Questions on a nanobody for a Microvirga antibiotic biosynthesis monooxygenase

The starting design is a nanobody that lays its three CDR loops across helices, a loop and an exposed strand of its target, an antibiotic biosynthesis monooxygenase from Microvirga. All structures and binding outcomes here are computational estimates, not measurements.

Target sequence: MYVVIRKFSNMRSVPEAARRAESGIGQILRQSPGFQSYHVFDCGNGAGGSITLFDSREAALAANEKALAWVRASLADLIQGEPEITAGEVLAAVKP

Starting nanobody: QVQLQESGGGLVQAGGSLRLSCAASGNTFGFYSMGWYRQAPGKERELVAGINFLGRTKYADSVKGRFTISRDNAKNTVYLQMNSLKPEDTAVYYCAVRIRTAATGGKPKIYWGQGTQVTVSS

Folding the sequences together gives this model.
């Protein structure tokens, strides 16, 4: 299982970005091979991002291309700079 | 890691045009910016033009109105259209890609191409 975290700073509205993402890229990713989960979080002060889980690194890479295309088309007015990306293999997972 | 492949350099007369290309490849999750730098003999490498992951551009003052940067997102390729070339544009032109990751401490890391020579004769 593979995790990708994208963190943006200086966003004009994290809540509006989250609203767009839930109805937009979230639905696209949900239908993508290997999809596990997608979460958008708000850190306050214009900072926020997403956590995406996929079955494999290859599935996450394919999904990254869709995410990049969607961000360009749908969030350009809300973001000002490159996100910080953290990605890696999930070595342990504990759920309810 | 990012691999960069540049093309399009050469010799051209003053007033002429050239188009540089740079294709980026690699297994990265980066939402990266791309750009062109140049270095003339005995001078420091300088930014010529950049295009961020959203398509917003910036240019050195010395090339504004003559050079145009563009990108093909499907091919991960950046282009530099160079018009009205002058002898002072003679340099090695380097493709660059800028990425921010947690592994870089949140700071941008720049990957460089090998460079392509542009020579403008008078």
């Amino acid at each position: 299982m593979y995790v990708v975290i994208r963190k943006f700073s200086n966003m004009r509205s994290v809540p509006e970005a989250a609203r767009r993402a839930e109805s937009g890229i979230g639905q696209i990713l949900r239908q993508s091979p290997g999809f596990q989960s997608y979460h958008v979080f708000d850190c306050g002060n214009g900072a926020g991002g997403s956590i995406t889980l996929f079955d494999s690194r290859e599935a996450a890479l394919a999904a990254n291309e869709k995410a990049l295309a969607w961000v360009r088309a749908s969030l350009a007015d809300l973001i000002q700079g490159e996100p910080e990306i953290t990605a890696g293999e999930v070595l342990a997972a504990v759920k309810p | 890691q990012v691999q960069l492949q540049e093309s399009g350099g050469g010799l051209v007369q003053a007033g002429g045009s050239l188009r540089l290309s740079c294709a980026a490849s690699g297994n990265t999750f980066g939402f990266y910016s791309m750009g062109w730098y140049r270095q003339a003999p005995g001078k420091e490498r300088e930014l010529v033009a950049g295009i961020n992951f959203l398509g917003r551009t910036k240019y050195a003052d010395s090339v504004k109105g003559r050079f145009t940067i563009s990108r093909d997102n499907a091919k991960n390729t950046v282009y530099l259209q160079m018009n009205s070339l002058k002898p002072e544009d003679t340099a090695v032109y380097y493709c660059a890609v800028r990425i921010r990751t947690a592994a870089t401490g949140g700071k941008p890391k720049i990957y460089w191409g090998q460079g392509t020579q542009v020579t403008v004769s008078s």

Numbering runs sequentially along each chain, not by an antibody scheme. In CDR1, F29 lies among target Y2, V4, L61 and A87, while F31 meets target F8, L68 and V71. In CDR2, F53 rests on target G81 to P83, and L54 on target A76 and I79. In CDR3, R98 forms a salt bridge with target E82, and the backbones of R100 and A102 hydrogen-bond to that of target I85. All edits are to the nanobody and are judged against the parent sequence, meaning the best design so far.

Q: What happens with F53Q, R98F and A102R?

A: The mutant is predicted to bind far worse, and cannot be placed reliably on the target. Losing the ring against target P83 and the charge that paired with target E82 may both matter.

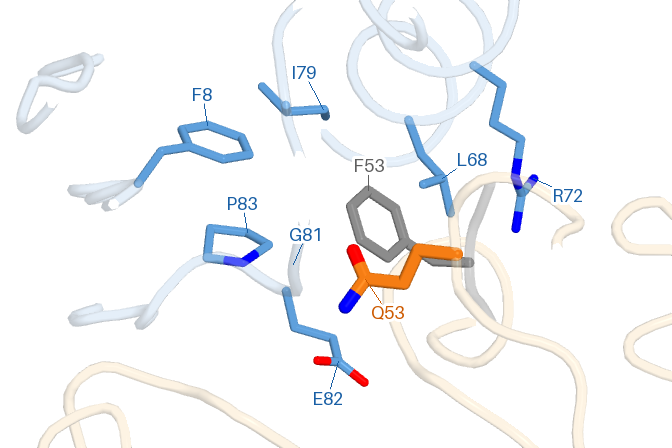
F53Q overlaid on the parent pose near target R72, E82 and P83, with the old side chain gray, the new one orange and target residues blue. Only one of the repeated predictions is pictured each time, with dashes for its possible hydrogen bonds; a bond that most other predictions lack is treated as absent in the text.

Q: How do N27G, L54Q and G106N fare?

A: They are predicted to be strongly deleterious, leaving the binding position uncertain. Polar glutamine may suit target A76 and I79 poorly, and glycine removes the side chain that met target L61.

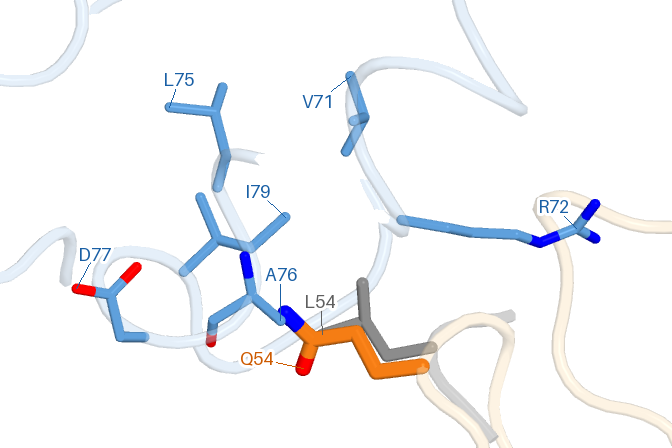
L54Q overlaid on the parent pose near target A76 and I79.

Q: What about T28I, F31Y and G106S?

A: This mutant is inferior by the score. Y31 gives up the contacts F31 made around target F8, L68 and V71, perhaps because a hydroxyl fits badly in that nonpolar patch. Nanobody F29 also slips from target Y2 and V4.

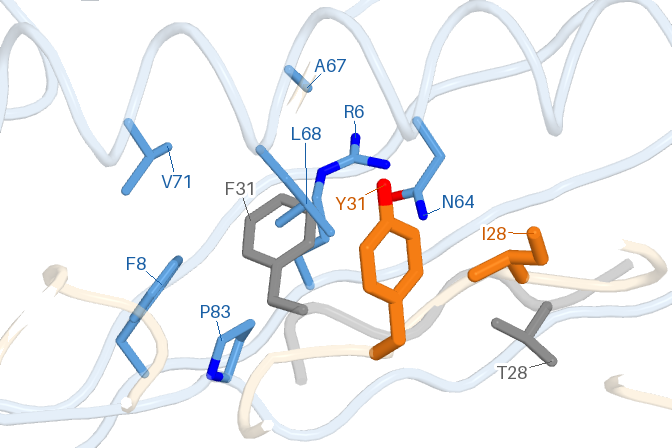
F31Y and T28I with target F8, N64, L68 and V71.

Q: What follows from L54V with G106S?

A: Predicted binding is worse. V54 still reaches target A76 and I79, and S106 stays peripheral, so their own contacts explain little. Elsewhere, nanobody F31 loses target R6, L68 and V71.

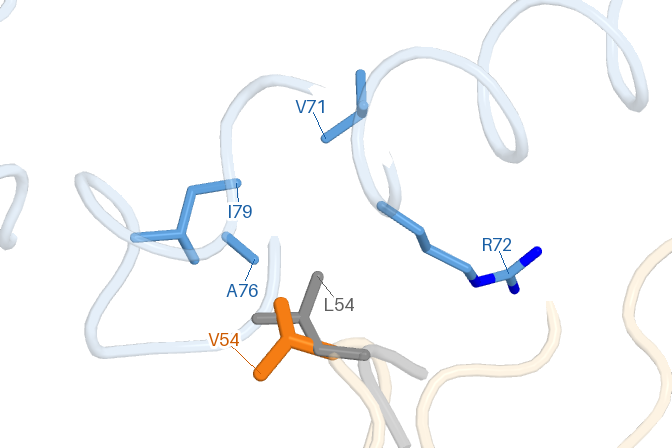
L54V with target A76 and I79.

Q: How do T101R, A102F and G106D compare?

A: They are predicted to be deleterious. F102 touches more of the target, including I5 and E84, but loses the backbone hydrogen bond to target I85, which may outweigh the added contact. R101 and D106 contribute little contact.

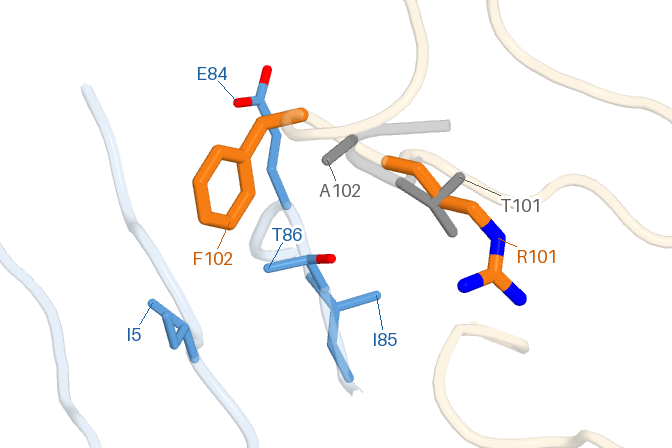
A102F and T101R with target I5, E84, I85 and T86.

Q: What do F53V and G105D do?

A: The pair is inferior by the score. V53 keeps target E82 and P83 but loses G81 and the backbone hydrogen bond to target R72, which framework N73 also releases. With D105 making no lasting contact, the smaller residue at 53 is the likelier cause.

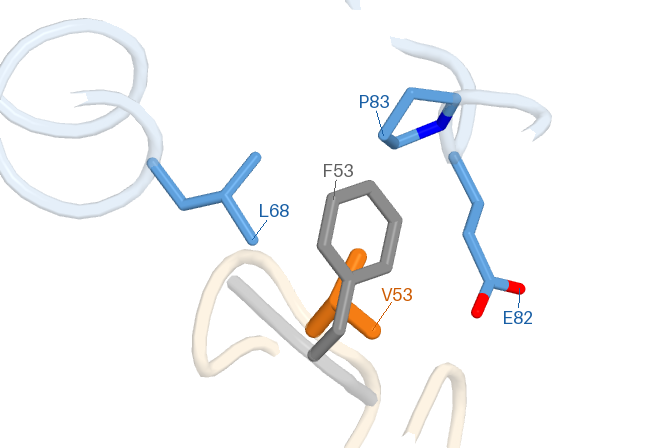
F53V with target L68, E82 and P83, the parent overlaid on the new pose.

Q: And N27R, Y32G and T101I?

A: This mutant is predicted to bind better and becomes the parent sequence. R27 trades a backbone hydrogen bond to target R57 for a salt bridge with target E65, while G32 and I101 only graze the surface. Nanobody F29 gains a backbone hydrogen bond to target N64, and F53 reaches target V71. The charge pairing may help, but no edit is tested alone.

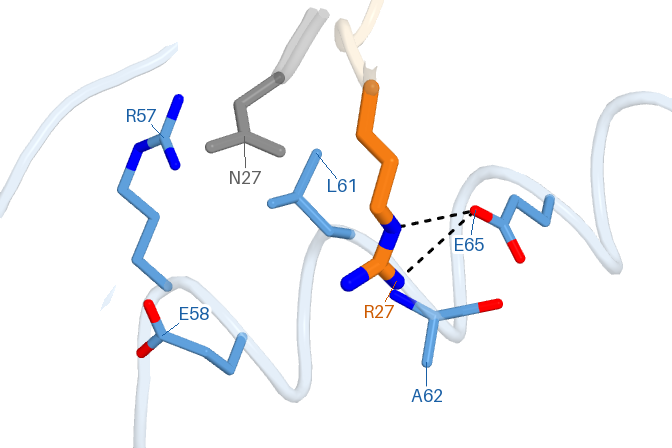
N27R with target R57, E58, L61 and E65.

Q: What comes of A102Y with G106L?

A: The pair is predicted to be beneficial, and both edits join the parent sequence. Y102 lies against target E84 and T86, keeps the backbone bond to I85 and adds one to A87. L106 has no lasting contact, so longer strand pairing is a plausible explanation. In this model, nanobody R27 pairs with target E58.

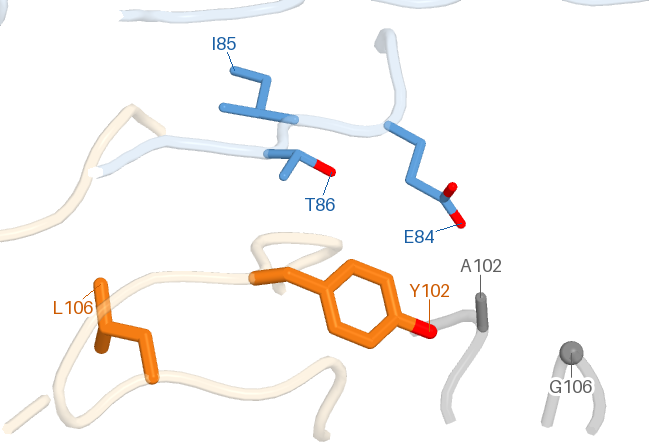
A102Y and G106L with target E84, I85 and T86, the parent overlaid on the new pose.

Q: How does R27S with R100H turn out?

A: It is predicted to bind worse. S27 loses the salt bridge to target E58. H100 keeps its backbone bond to target I85, but loses contact with E84 and the hydrogen bond to the E82 backbone. Long, positive side chains probably suit these acidic spots better.

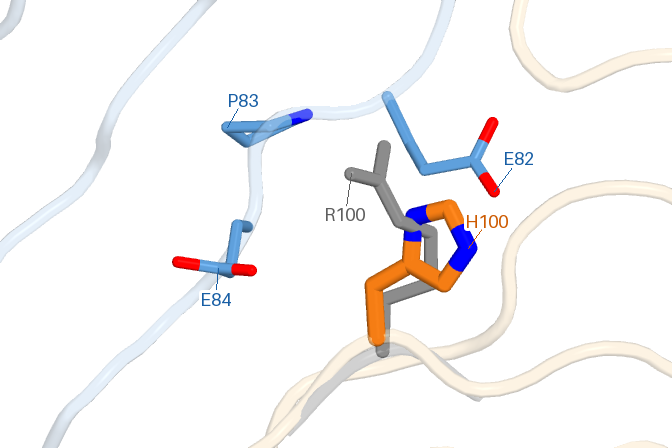
R100H with target E82, P83 and E84.

Q: What is the result of F53R, R56Q and I101V?

A: The mutant is far inferior by the score, with no dependable placement. R53 would bring a positive charge near target R72 and nonpolar L68 and V71. The other edits alter a hydrogen bond donor to the target A76 backbone and a contact with target I85.

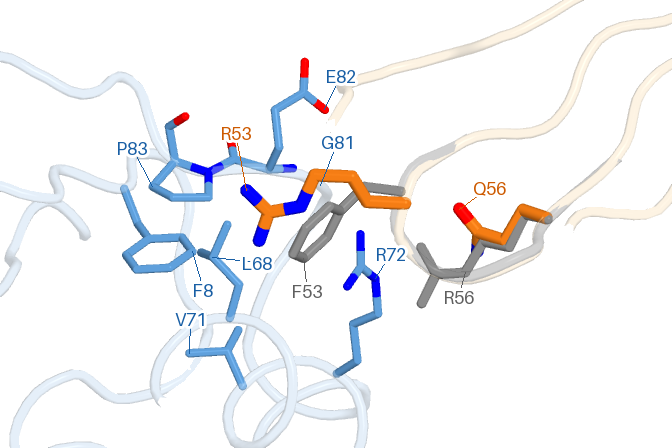
F53R and R56Q overlaid on the parent pose near target L68, V71, R72 and E82.

Q: What about F29H, F53I and L54S together?

A: They are predicted to be strongly deleterious, and the model finds no convincing arrangement. Each replaces a hydrophobic anchor with something smaller or more polar, so the blame cannot be divided.

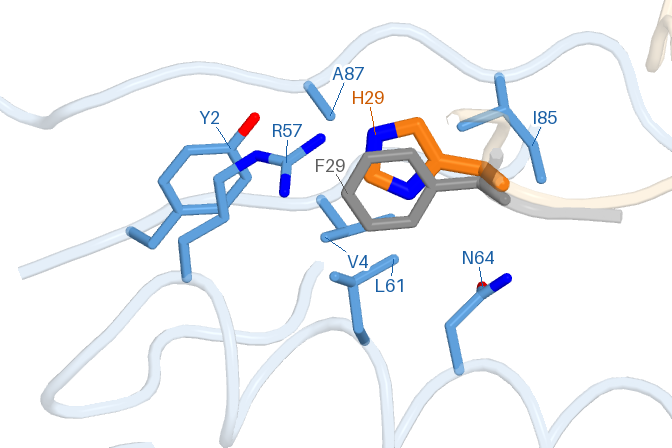
F29H overlaid on the parent pose near target Y2, V4, L61 and I85.

Q: How do T28I and F53M fare?

A: Predicted binding is far worse. M53 keeps the backbone bond to target R72 but no longer lies against L68, V71 or R72, suggesting that a flexible chain cannot stand in for the ring. I28 makes no lasting contact, and nanobody F29 loses target Y2 and V4.

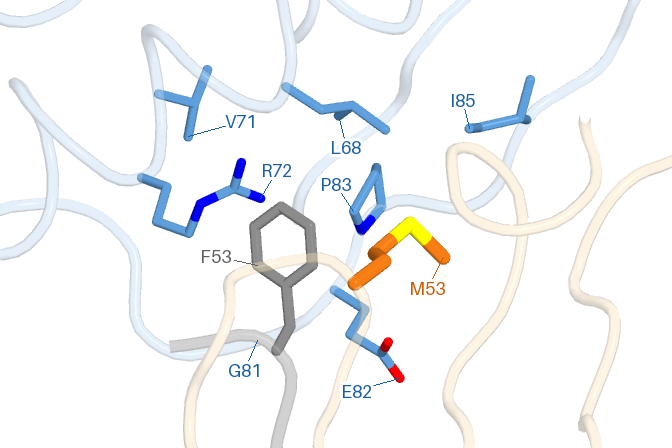
F53M with target L68, V71, R72, E82 and P83.

Q: What happens with F53Y and R100N?

A: This pair is far inferior by the score. Y53 hydrogen-bonds to the target L68 backbone but loses V71 and the backbone bond to R72. The shorter N100 no longer reaches target E82, and nanobody Y102 loses side-chain contact with target E84 and T86. Either edit could be responsible.

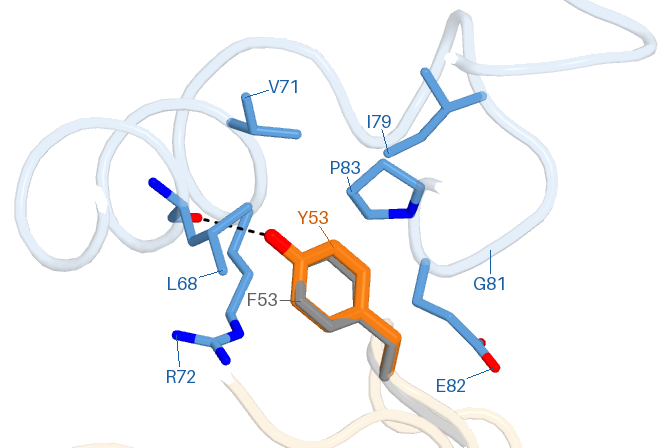
F53Y with target L68, V71, R72 and P83.

Q: And F29H, L54N and Y102I?

A: The mutant is predicted to bind far worse, and its position is unresolved. Polar side chains at 29 and 54 would face largely nonpolar patches, a likely penalty, although I102 may contribute.

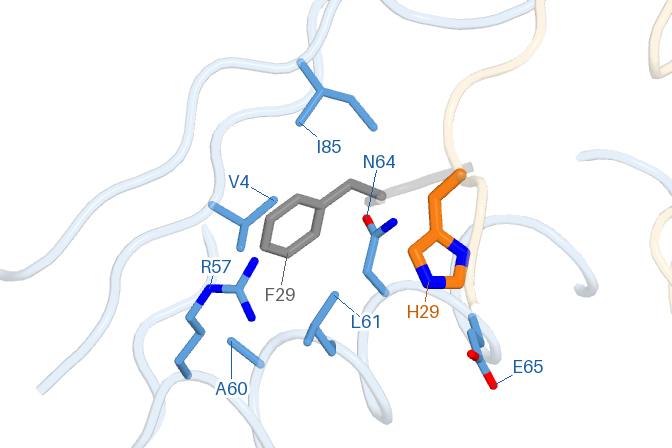
F29H overlaid on the parent pose near target V4, L61, N64 and I85.

Q: What do R27Y, F29I and F53Y do?

A: They are predicted to be strongly deleterious, again without a trustworthy placement. Y27 cannot form a salt bridge with target E58. I29 stays hydrophobic and Y53 aromatic, hinting that exact shape matters too.

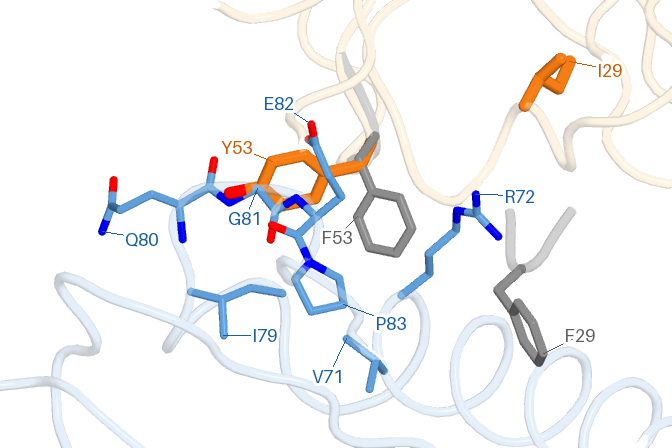
F53Y and F29I overlaid on the parent pose, with target V71, R72, E82 and P83.

Q: How do R27K and Y102H compare?

A: They are predicted to be neutral, so the parent sequence stays. K27 rests on target L61 without the E58 salt bridge, which therefore seems dispensable here. H102 preserves the backbone bonds to target I85 and A87 and adds a hydrogen bond to E84.

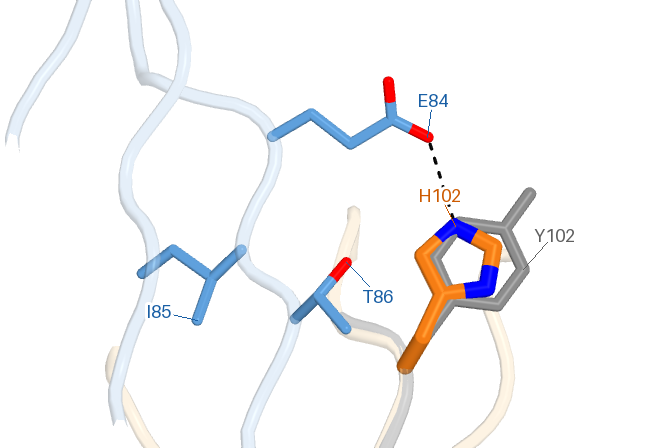
Y102H with target E84, I85 and T86.

Q: What follows from R27N, G32P and R98K?

A: The mutant is inferior by the score. N27 loses the salt bridge and only brushes target R57, while P32 and K98 remain marginal to target E82. Nanobody F29 loses target Y2, V4 and N64, possibly because rigid proline reshapes CDR1.

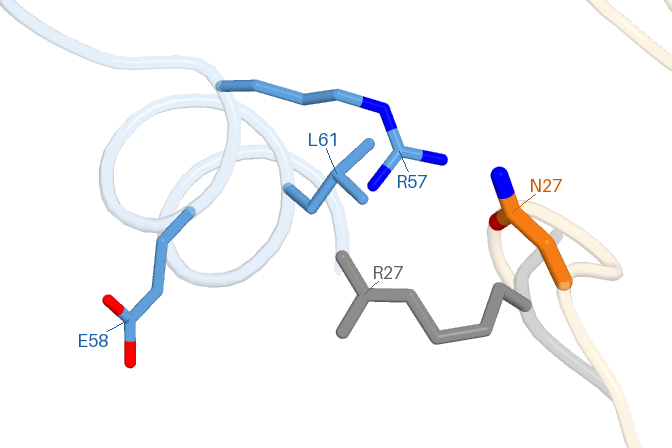
R27N with target R57, E58 and L61.

The best design overall carries N27R, Y32G, T101I, A102Y and G106L. It is predicted to bind far better than the start, with a confidently modelled interface.

Final nanobody: QVQLQESGGGLVQAGGSLRLSCAASGRTFGFGSMGWYRQAPGKERELVAGINFLGRTKYADSVKGRFTISRDNAKNTVYLQMNSLKPEDTAVYYCAVRIRIYATGLKPKIYWGQGTQVTVSS

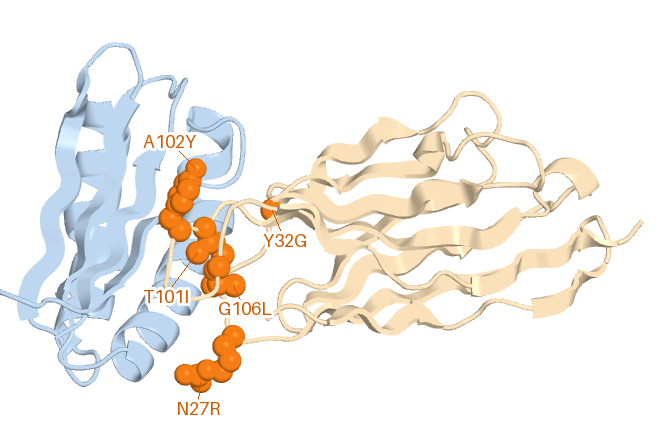
The final complex, with the target pale blue, the nanobody pale orange and side chains that differ from the start as orange spheres.

Q: What does this target want from a binder?

A: The predictions favor hydrophobic anchors: F29 against target Y2, V4, L61 and I85, F53 between target L68, V71, R72 and the G81 loop, and L54 on target A76 and I79. Every mutant altering these is predicted to bind worse, though always alongside other edits.

They also favor CDR3 backbone pairing with target I85 and A87, with tyrosine or histidine at 102, and R100 beside target E82 and E84. Arginine or lysine suits position 27, while R56 and N73 supply hydrogen bonds to the target A76 backbone and R72. By these predictions, avoid polar, smaller or reshaped anchors, and extra bulk that comes at the cost of strand pairing.